Client: The target is the addiction module toxin RelE from Lactobacillales.

Target sequence: MIEYQVKKSKAFDRDMERISVYLSKANYYDSTIKEIFETLYKDLTRLRTSPRIGARLSHKTTVDNDYRYLVSGQYLIFYKVFEKEKLVRVYHVYHGKENYLVKLKLL

Starting minibinder: RNVSFMFLLFQVLFGHEEEDSDGEMVERRSRLADALLERMSRGDKEAFVAYASDPENRRRLQELVRRAIRRIESEEGYAALAERIIAIVRRAAR

Computed backbone of the complex, before any changes:
């Protein structure tokens, strides 16, 4: 069984913090925020053995890029696979309704 | 106010890079999250934020969880670990 190391960037941590602040200000119960976050972290573990399960982002824009994205509830997890290093680097998480192509500078 | 309770809680429970392992460990950490949320008062959550906002304190909590979570075999074990974490943050708040 080949496993990839999954590393989360500082930008991903900042996105998680932003999501947490937003959900708290929107008065979500702690239990609901917990479920959202558990789903995100559980889906990240899938990348250890199935790094290419997320779709290629290149299909959504004319700008060349190496991003893949994994759907996790209402969120998209944006990552890249480094095959030589057996590494997945997770860069961002955005809600599916956000202008993520703009935020990733792919428009 | 700059850092939310849920963000810091999940950094303690899931943020350790070496512990992004299999689904069983994710489930165990989720059960610990349940035990913590069931037991923390509002004041406990505030104390947790104050304590875990310091990166060194956060790392210490991460290490405590990492060492203890593998050996828990009962709901009483999760409750005991949760109460231990709460005691640490309560003591620091004094």
């Amino acid at each position: 069984m080949i496993e990839y190391q999954v590393k989360k960037s500082k930008a991903f941590d900042r996105d998680m913090e932003r999501i947490s602040v937003y959900l708290s200000k929107a008065n979500y119960y702690d239990s609901t925020i917990k479920e959202i976050f558990e789903t995100l972290y559980k889906d990240l573990t899938r990348l250890r053995t199935s790094p290419r399960i997320g779709a290629r982002l290149s299909h959504k824009t004319t700008v060349d890029n190496d991003y893949r994205y994994l759907v996790s509830g209402q969120y998209l997890i944006f990552y890249k696979v480094f095959e030589k290093e057996k590494l997945v680097r997770v860069y961002h998480v955005y809600h599916g309704k956000e202008n993520y192509l703009v935020k990733l500078k792919l428009l | 106010r700059n850092v939310s309770f849920m963000f810091l809680l999940f950094q303690v429970l899931f943020g350790h890079e070496e512990e992004d392992s299999d689904g069983e460990m994710v489930e165990r950490r989720s059960r610990l999250a349940d035990a913590l949320l069931e037991r923390m008062s509002r004041g406990d959550k505030e104390a947790f934020v104050a304590y875990a906002s310091d990166p060194e304190n956060r790392r210490r909590l991460q290490e405590l969880v990492r060492r203890a979570i593998r050996r828990i075999e009962s709901e009483e074990g999760y409750a005991a670990l949760a109460e231990r974490i709460i005691a640490i943050v309560r003591r620091a708040a004094r």

Consultant: Every structure and outcome here comes from computation, and none from measurement.

Client: The first round is F7->S, in the binder's first helix, where F7 rests against the target's M16 and E17. With only that difference, would predicted binding stay the same?

Consultant: No, it would decrease, so the starting design remains the current lead. Serine keeps the E17 contact and a backbone hydrogen bond to target S20 but loses M16. The ring probably supplies hydrophobic contact that serine cannot.

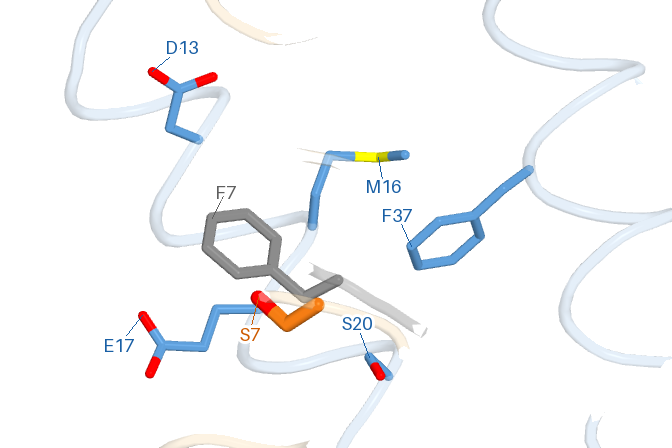
F7->S, with the old side chain gray, the new one orange, and target D13, M16, E17, S20 and F37 blue. Here and below, any dashes link polar atoms that lie close in one sampled model; some don't hold up in repeat predictions, and the text doesn't count them.

Client: Binder G23, in helix 2, has no stable target contact. Is predicted binding better after G23->E?

Consultant: Better, yes, and this becomes the current lead. The glutamate grazes target T45, while binder V26 gains contact with T45 and binder F5 with target D30. Replacing flexible glycine may steady the helix.

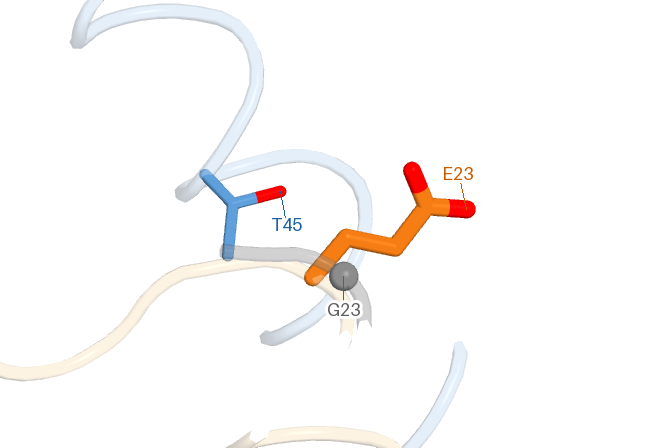
G23->E beside target T45.

Client: Binder Q11, in helix 1, brushes the target's D13 and Y41. Claim: Q11->M binds better than the current lead. Agree or disagree?

Consultant: Disagree; it's predicted to be about equal, so Q11 stays. Methionine makes fuller contact with D13, but a nonpolar side chain presumably gains little beside a carboxylate.

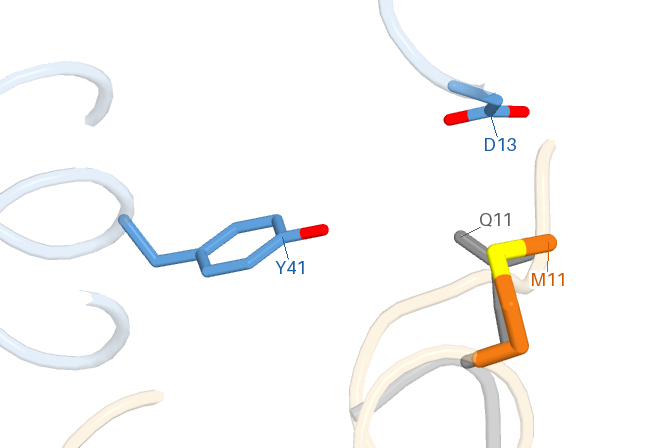
Q11->M with target D13 and Y41.

Client: Binder M6, in helix 1, lies against target D30, I33 and K34. If M6->K were the only change, would modelled binding hold level?

Consultant: No, it would fall, and M6 is kept. Lysine forms a salt bridge with target D30 and a hydrogen bond to S24, but leaves K34. Binder S4 also loses target S20, and F5 loses D30. Those losses may outweigh the new bonds.

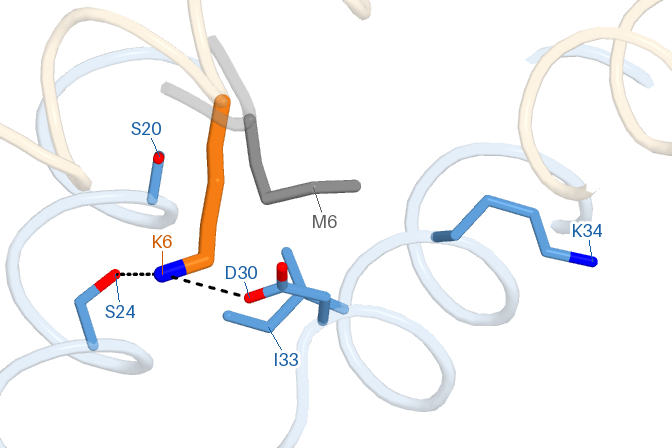
M6->K among target S20, S24, D30, I33 and K34.

Client: In helix 2, binder S30 hydrogen-bonds to target E38. Does S30->L improve predicted binding, or not?

Consultant: It's essentially unchanged, so serine stays. Leucine leans on target E38 and K42, but the hydrogen bond goes, and binder A33 and D34 lose packing against target K34. The trade seems to even out.

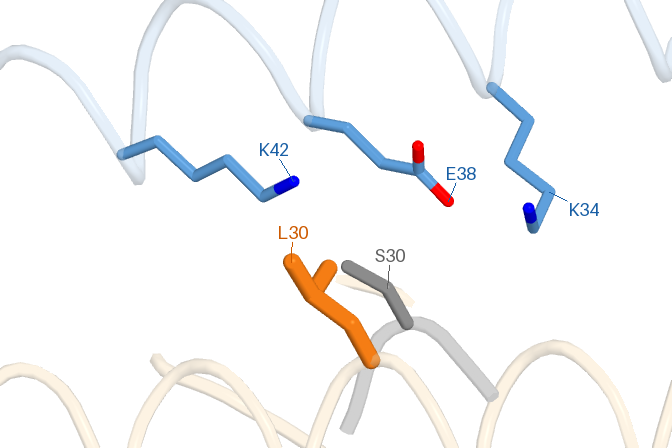
S30->L with target K34, E38 and K42.

Client: Binder F14, in helix 1, sits against target Y41. Suppose I claim that F14->Y beats the current lead. Do you agree?

Consultant: I agree, it's predicted to bind better, and it is carried forward. Tyrosine still meets Y41, while hydrogen bonds appear from binder S30 to target K34 and from the F7 backbone to target S20. Binder V26 loses target T45. A polar tip may suit this spot, though the residue's own contacts don't explain the gain.

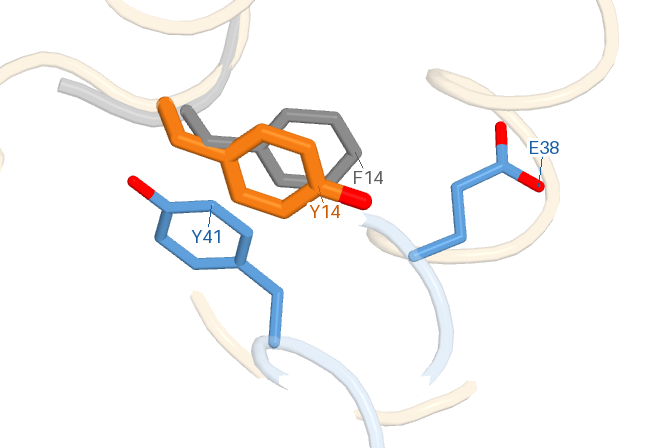
F14->Y beside target E38 and Y41.

Client: Back to binder Q11 and its light contact with target D13 and Y41. Would Q11->E alone leave predicted binding the same?

Consultant: No, it would weaken it, so Q11 remains. Glutamate puts a negative charge near D13. Since neutral methionine is tolerated here, repulsion is the likely cause.

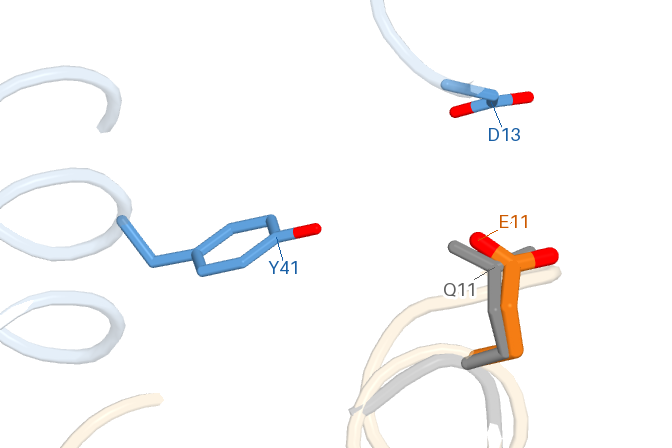
Q11->E with target D13 and Y41.

Client: Binder E18, in helix 1, has no lasting partner on the target. Is binding expected to be better after E18->R?

Consultant: Not better; about the same, and the current lead stands. Arginine finds no partner either, which probably explains why reversing the charge matters so little.

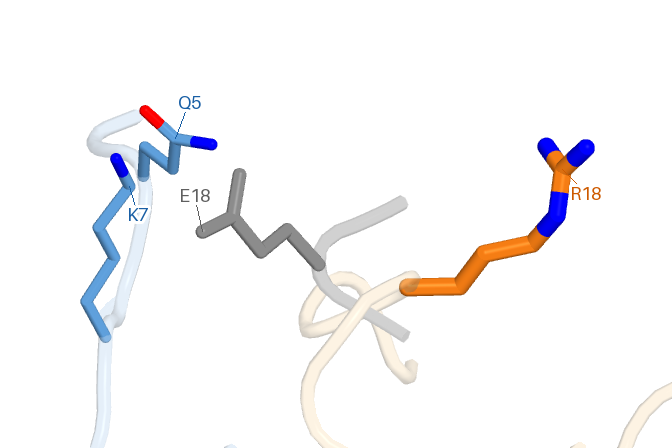
E18->R near target Q5 and K7.

Client: Binder L37, in helix 2, presses against target D30 and K34. Claim: L37->A makes a better binder. Agree or disagree?

Consultant: Disagree; it's predicted to bind far worse, so L37 stays. The variant's placement on the target is too uncertain to read contacts from. Leucine's bulk may support both the interface and the binder's own helix packing.

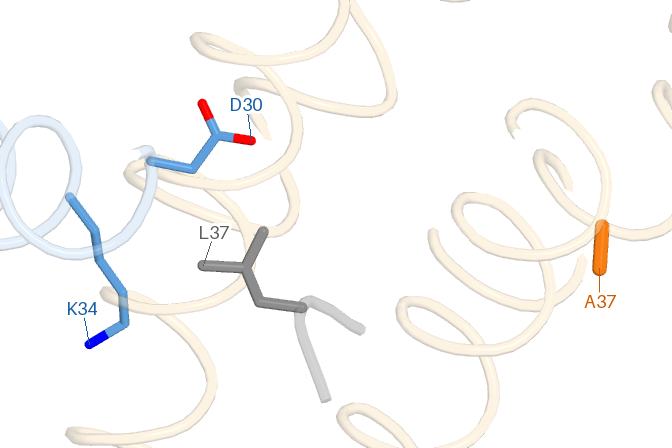
L37->A laid onto the current lead's pose, with target D30 and K34.

Client: Also in helix 2, binder D34 forms a salt bridge with target K34. With D34->R as the sole difference, would computed binding remain the same?

Consultant: Yes, about the same, and D34 is retained. Arginine only skims K34 and the bridge is gone, suggesting that this pairing contributes little.

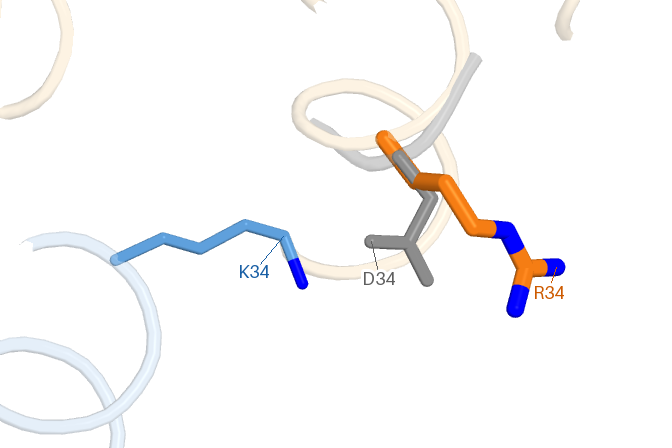
D34->R beside target K34.

Client: Binder Y14 rests on target Y41. Is predicted binding better after Y14->W, or not?

Consultant: It's worse, so tyrosine stays. Tryptophan reaches target K34, F37, E38 and Y41, but binder F10 loses target E38, F5 loses D30, and F7 loses its backbone bond to S20. The larger ring seems to crowd into F10's patch and shift the binder.

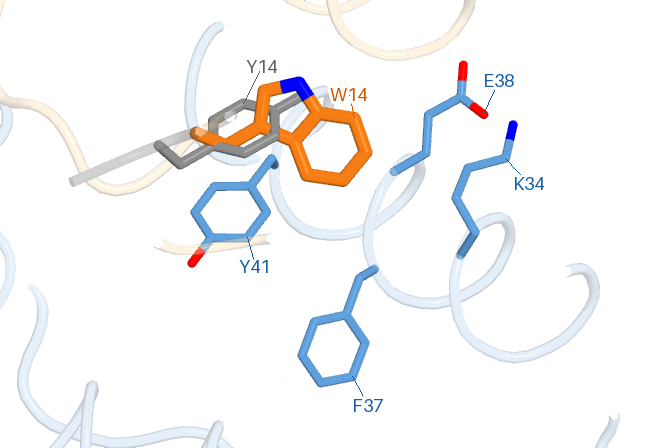
Y14->W among target K34, F37, E38 and Y41.

Client: Take binder D34 again, paired with target K34. I propose that D34->W outdoes the current lead. Agreed?

Consultant: No, the two are predicted to be about equal, and D34 stays. Tryptophan makes only glancing contact with target S31 and K34. Again the salt bridge looks dispensable.

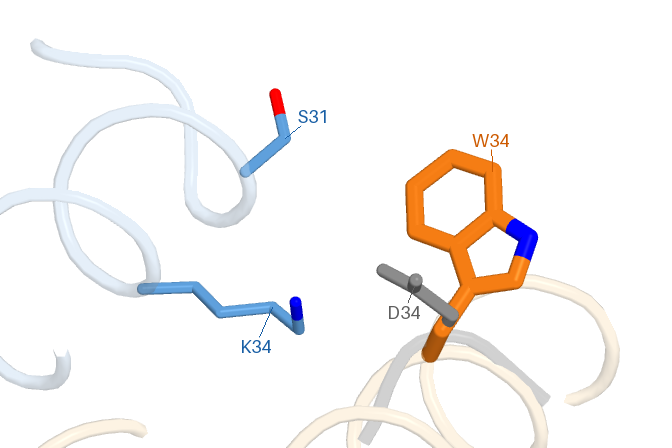
D34->W with target S31 and K34.

Client: If the only mutation were Y14->Q, replacing the binder ring that meets target Y41, would predicted binding be unchanged?

Consultant: Yes, roughly, so the current lead keeps Y14. Glutamine holds the Y41 contact, while binder V3 picks up target S24 and K25, and M6 picks up F37. With glutamine matching tyrosine, and phenylalanine and tryptophan both behind, a polar end without excess bulk may matter more than aromaticity.

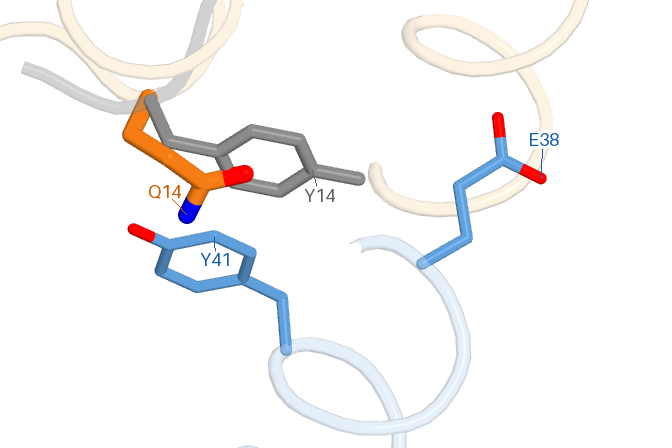
Y14->Q beside target E38 and Y41.

Client: Binder M6 contacts target D30, I33 and K34. Is modelled binding better after M6->N?

Consultant: Not better; it's level, and methionine stays. Asparagine keeps I33 and hydrogen-bonds to both the side chain and backbone of D30, while binder V3 gains a backbone bond to target S24. These bonds plausibly make up for lost packing, without the added charge and length of lysine.

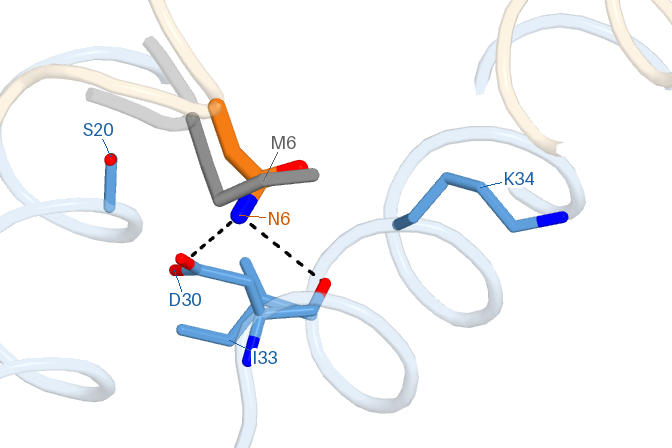
M6->N among target S20, D30, I33 and K34.

Client: Binder E18 still lacks a consistent target contact. Claim: E18->D binds better. Agree or disagree?

Consultant: Disagree; the prediction is about equal, so E18 remains. Aspartate just brushes V6 and K8 on the target's strand, apparently too lightly to matter.

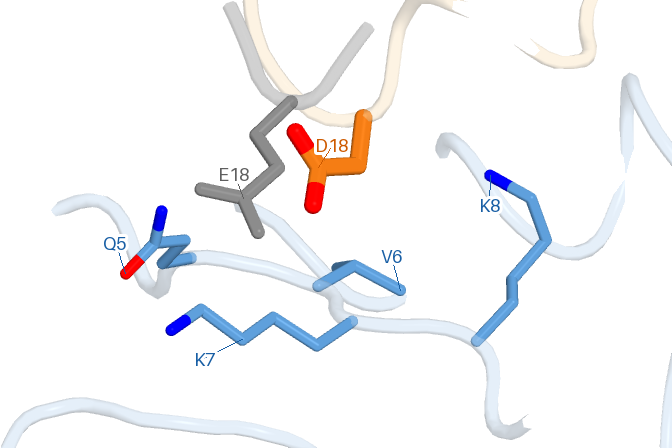
E18->D near target Q5, V6, K7 and K8.

Client: The binder's own E38, in helix 2, makes no regular contact with the target. Would E38->R by itself leave expected binding where it is?

Consultant: Yes, it would, and the mutation isn't kept. Arginine doesn't engage the target either, presumably because the position is too far away.

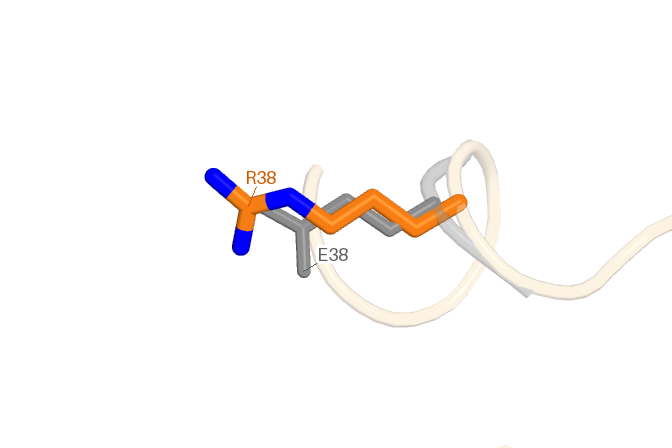
E38->R on the binder, with no target residue close enough to draw.

Client: Binder N2, in the opening loop, grazes target V21 and K25. Does N2->Q give better predicted binding?

Consultant: No better and no worse, so N2 stays. Glutamine loses those faint contacts, which suggests they count for little.

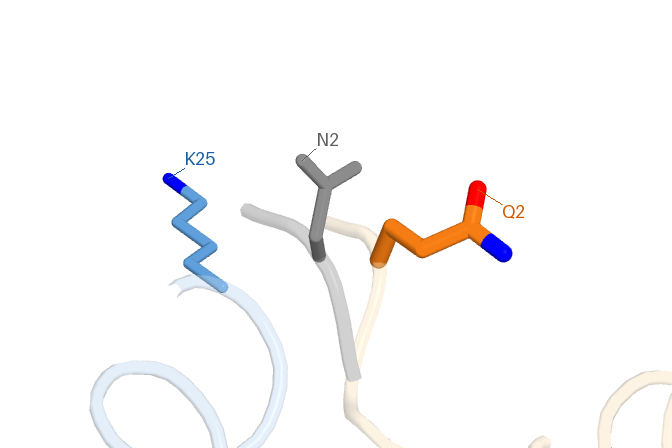
N2->Q near target K25.

Client: The binder's E17, in helix 1, has no settled target contact. Claim: E17->F is a better binder than the current lead. Agree or disagree?

Consultant: Agree, it's predicted to bind better, and it becomes the current lead. Phenylalanine nestles against target V6, Y41, L44 and T45, and binder Q11 gains a hydrogen bond to target D13. The ring likely covers a largely hydrophobic patch between strand and helix that glutamate leaves unused.

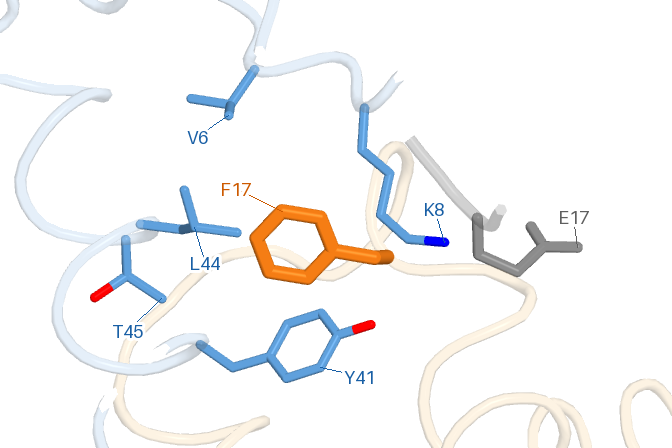
E17->F among target V6, K8, Y41, L44 and T45.

Client: Which design ranks best overall?

Consultant: The one carrying G23->E, F14->Y and E17->F. It is predicted to bind far better than the start, with a confidently modelled interface.

Its sequence: RNVSFMFLLFQVLYGHFEEDSDEEMVERRSRLADALLERMSRGDKEAFVAYASDPENRRRLQELVRRAIRRIESEEGYAALAERIIAIVRRAAR

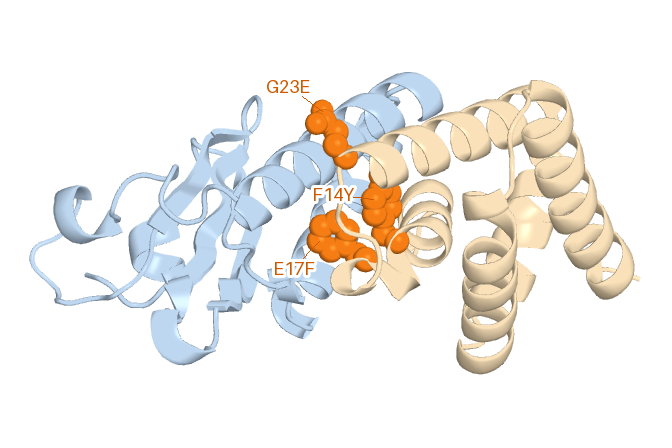
The final complex, with the target pale blue, the binder pale orange, and the side chains from G23->E, F14->Y and E17->F as orange spheres.

Client: So what does this target want from a binder?

Consultant: The predictions favor large hydrophobic side chains at binder positions 7, 17 and 37: F7 against target M16, F17 against V6, Y41, L44 and T45, and L37 beside D30. Binder F10 also looks central, spanning target K34, F37, E38 and Y41, though no round varies it.

Around these, they favor tyrosine or glutamine at binder position 14, facing target Y41, and glutamate over glycine at 23, which forms a salt bridge with target K42 in the final model. Neutral residues suit position 6 (methionine or asparagine) and position 11 (glutamine or methionine). Binder positions 2, 18, 30, 34 and 38 tolerate the substitutions tried.

They disfavor small side chains at 7 or 37, lysine at 6, tryptophan at 14, and a negative charge at 11 beside target D13. They also suggest that extra contacts are a poor bargain when they displace those a neighbor already makes.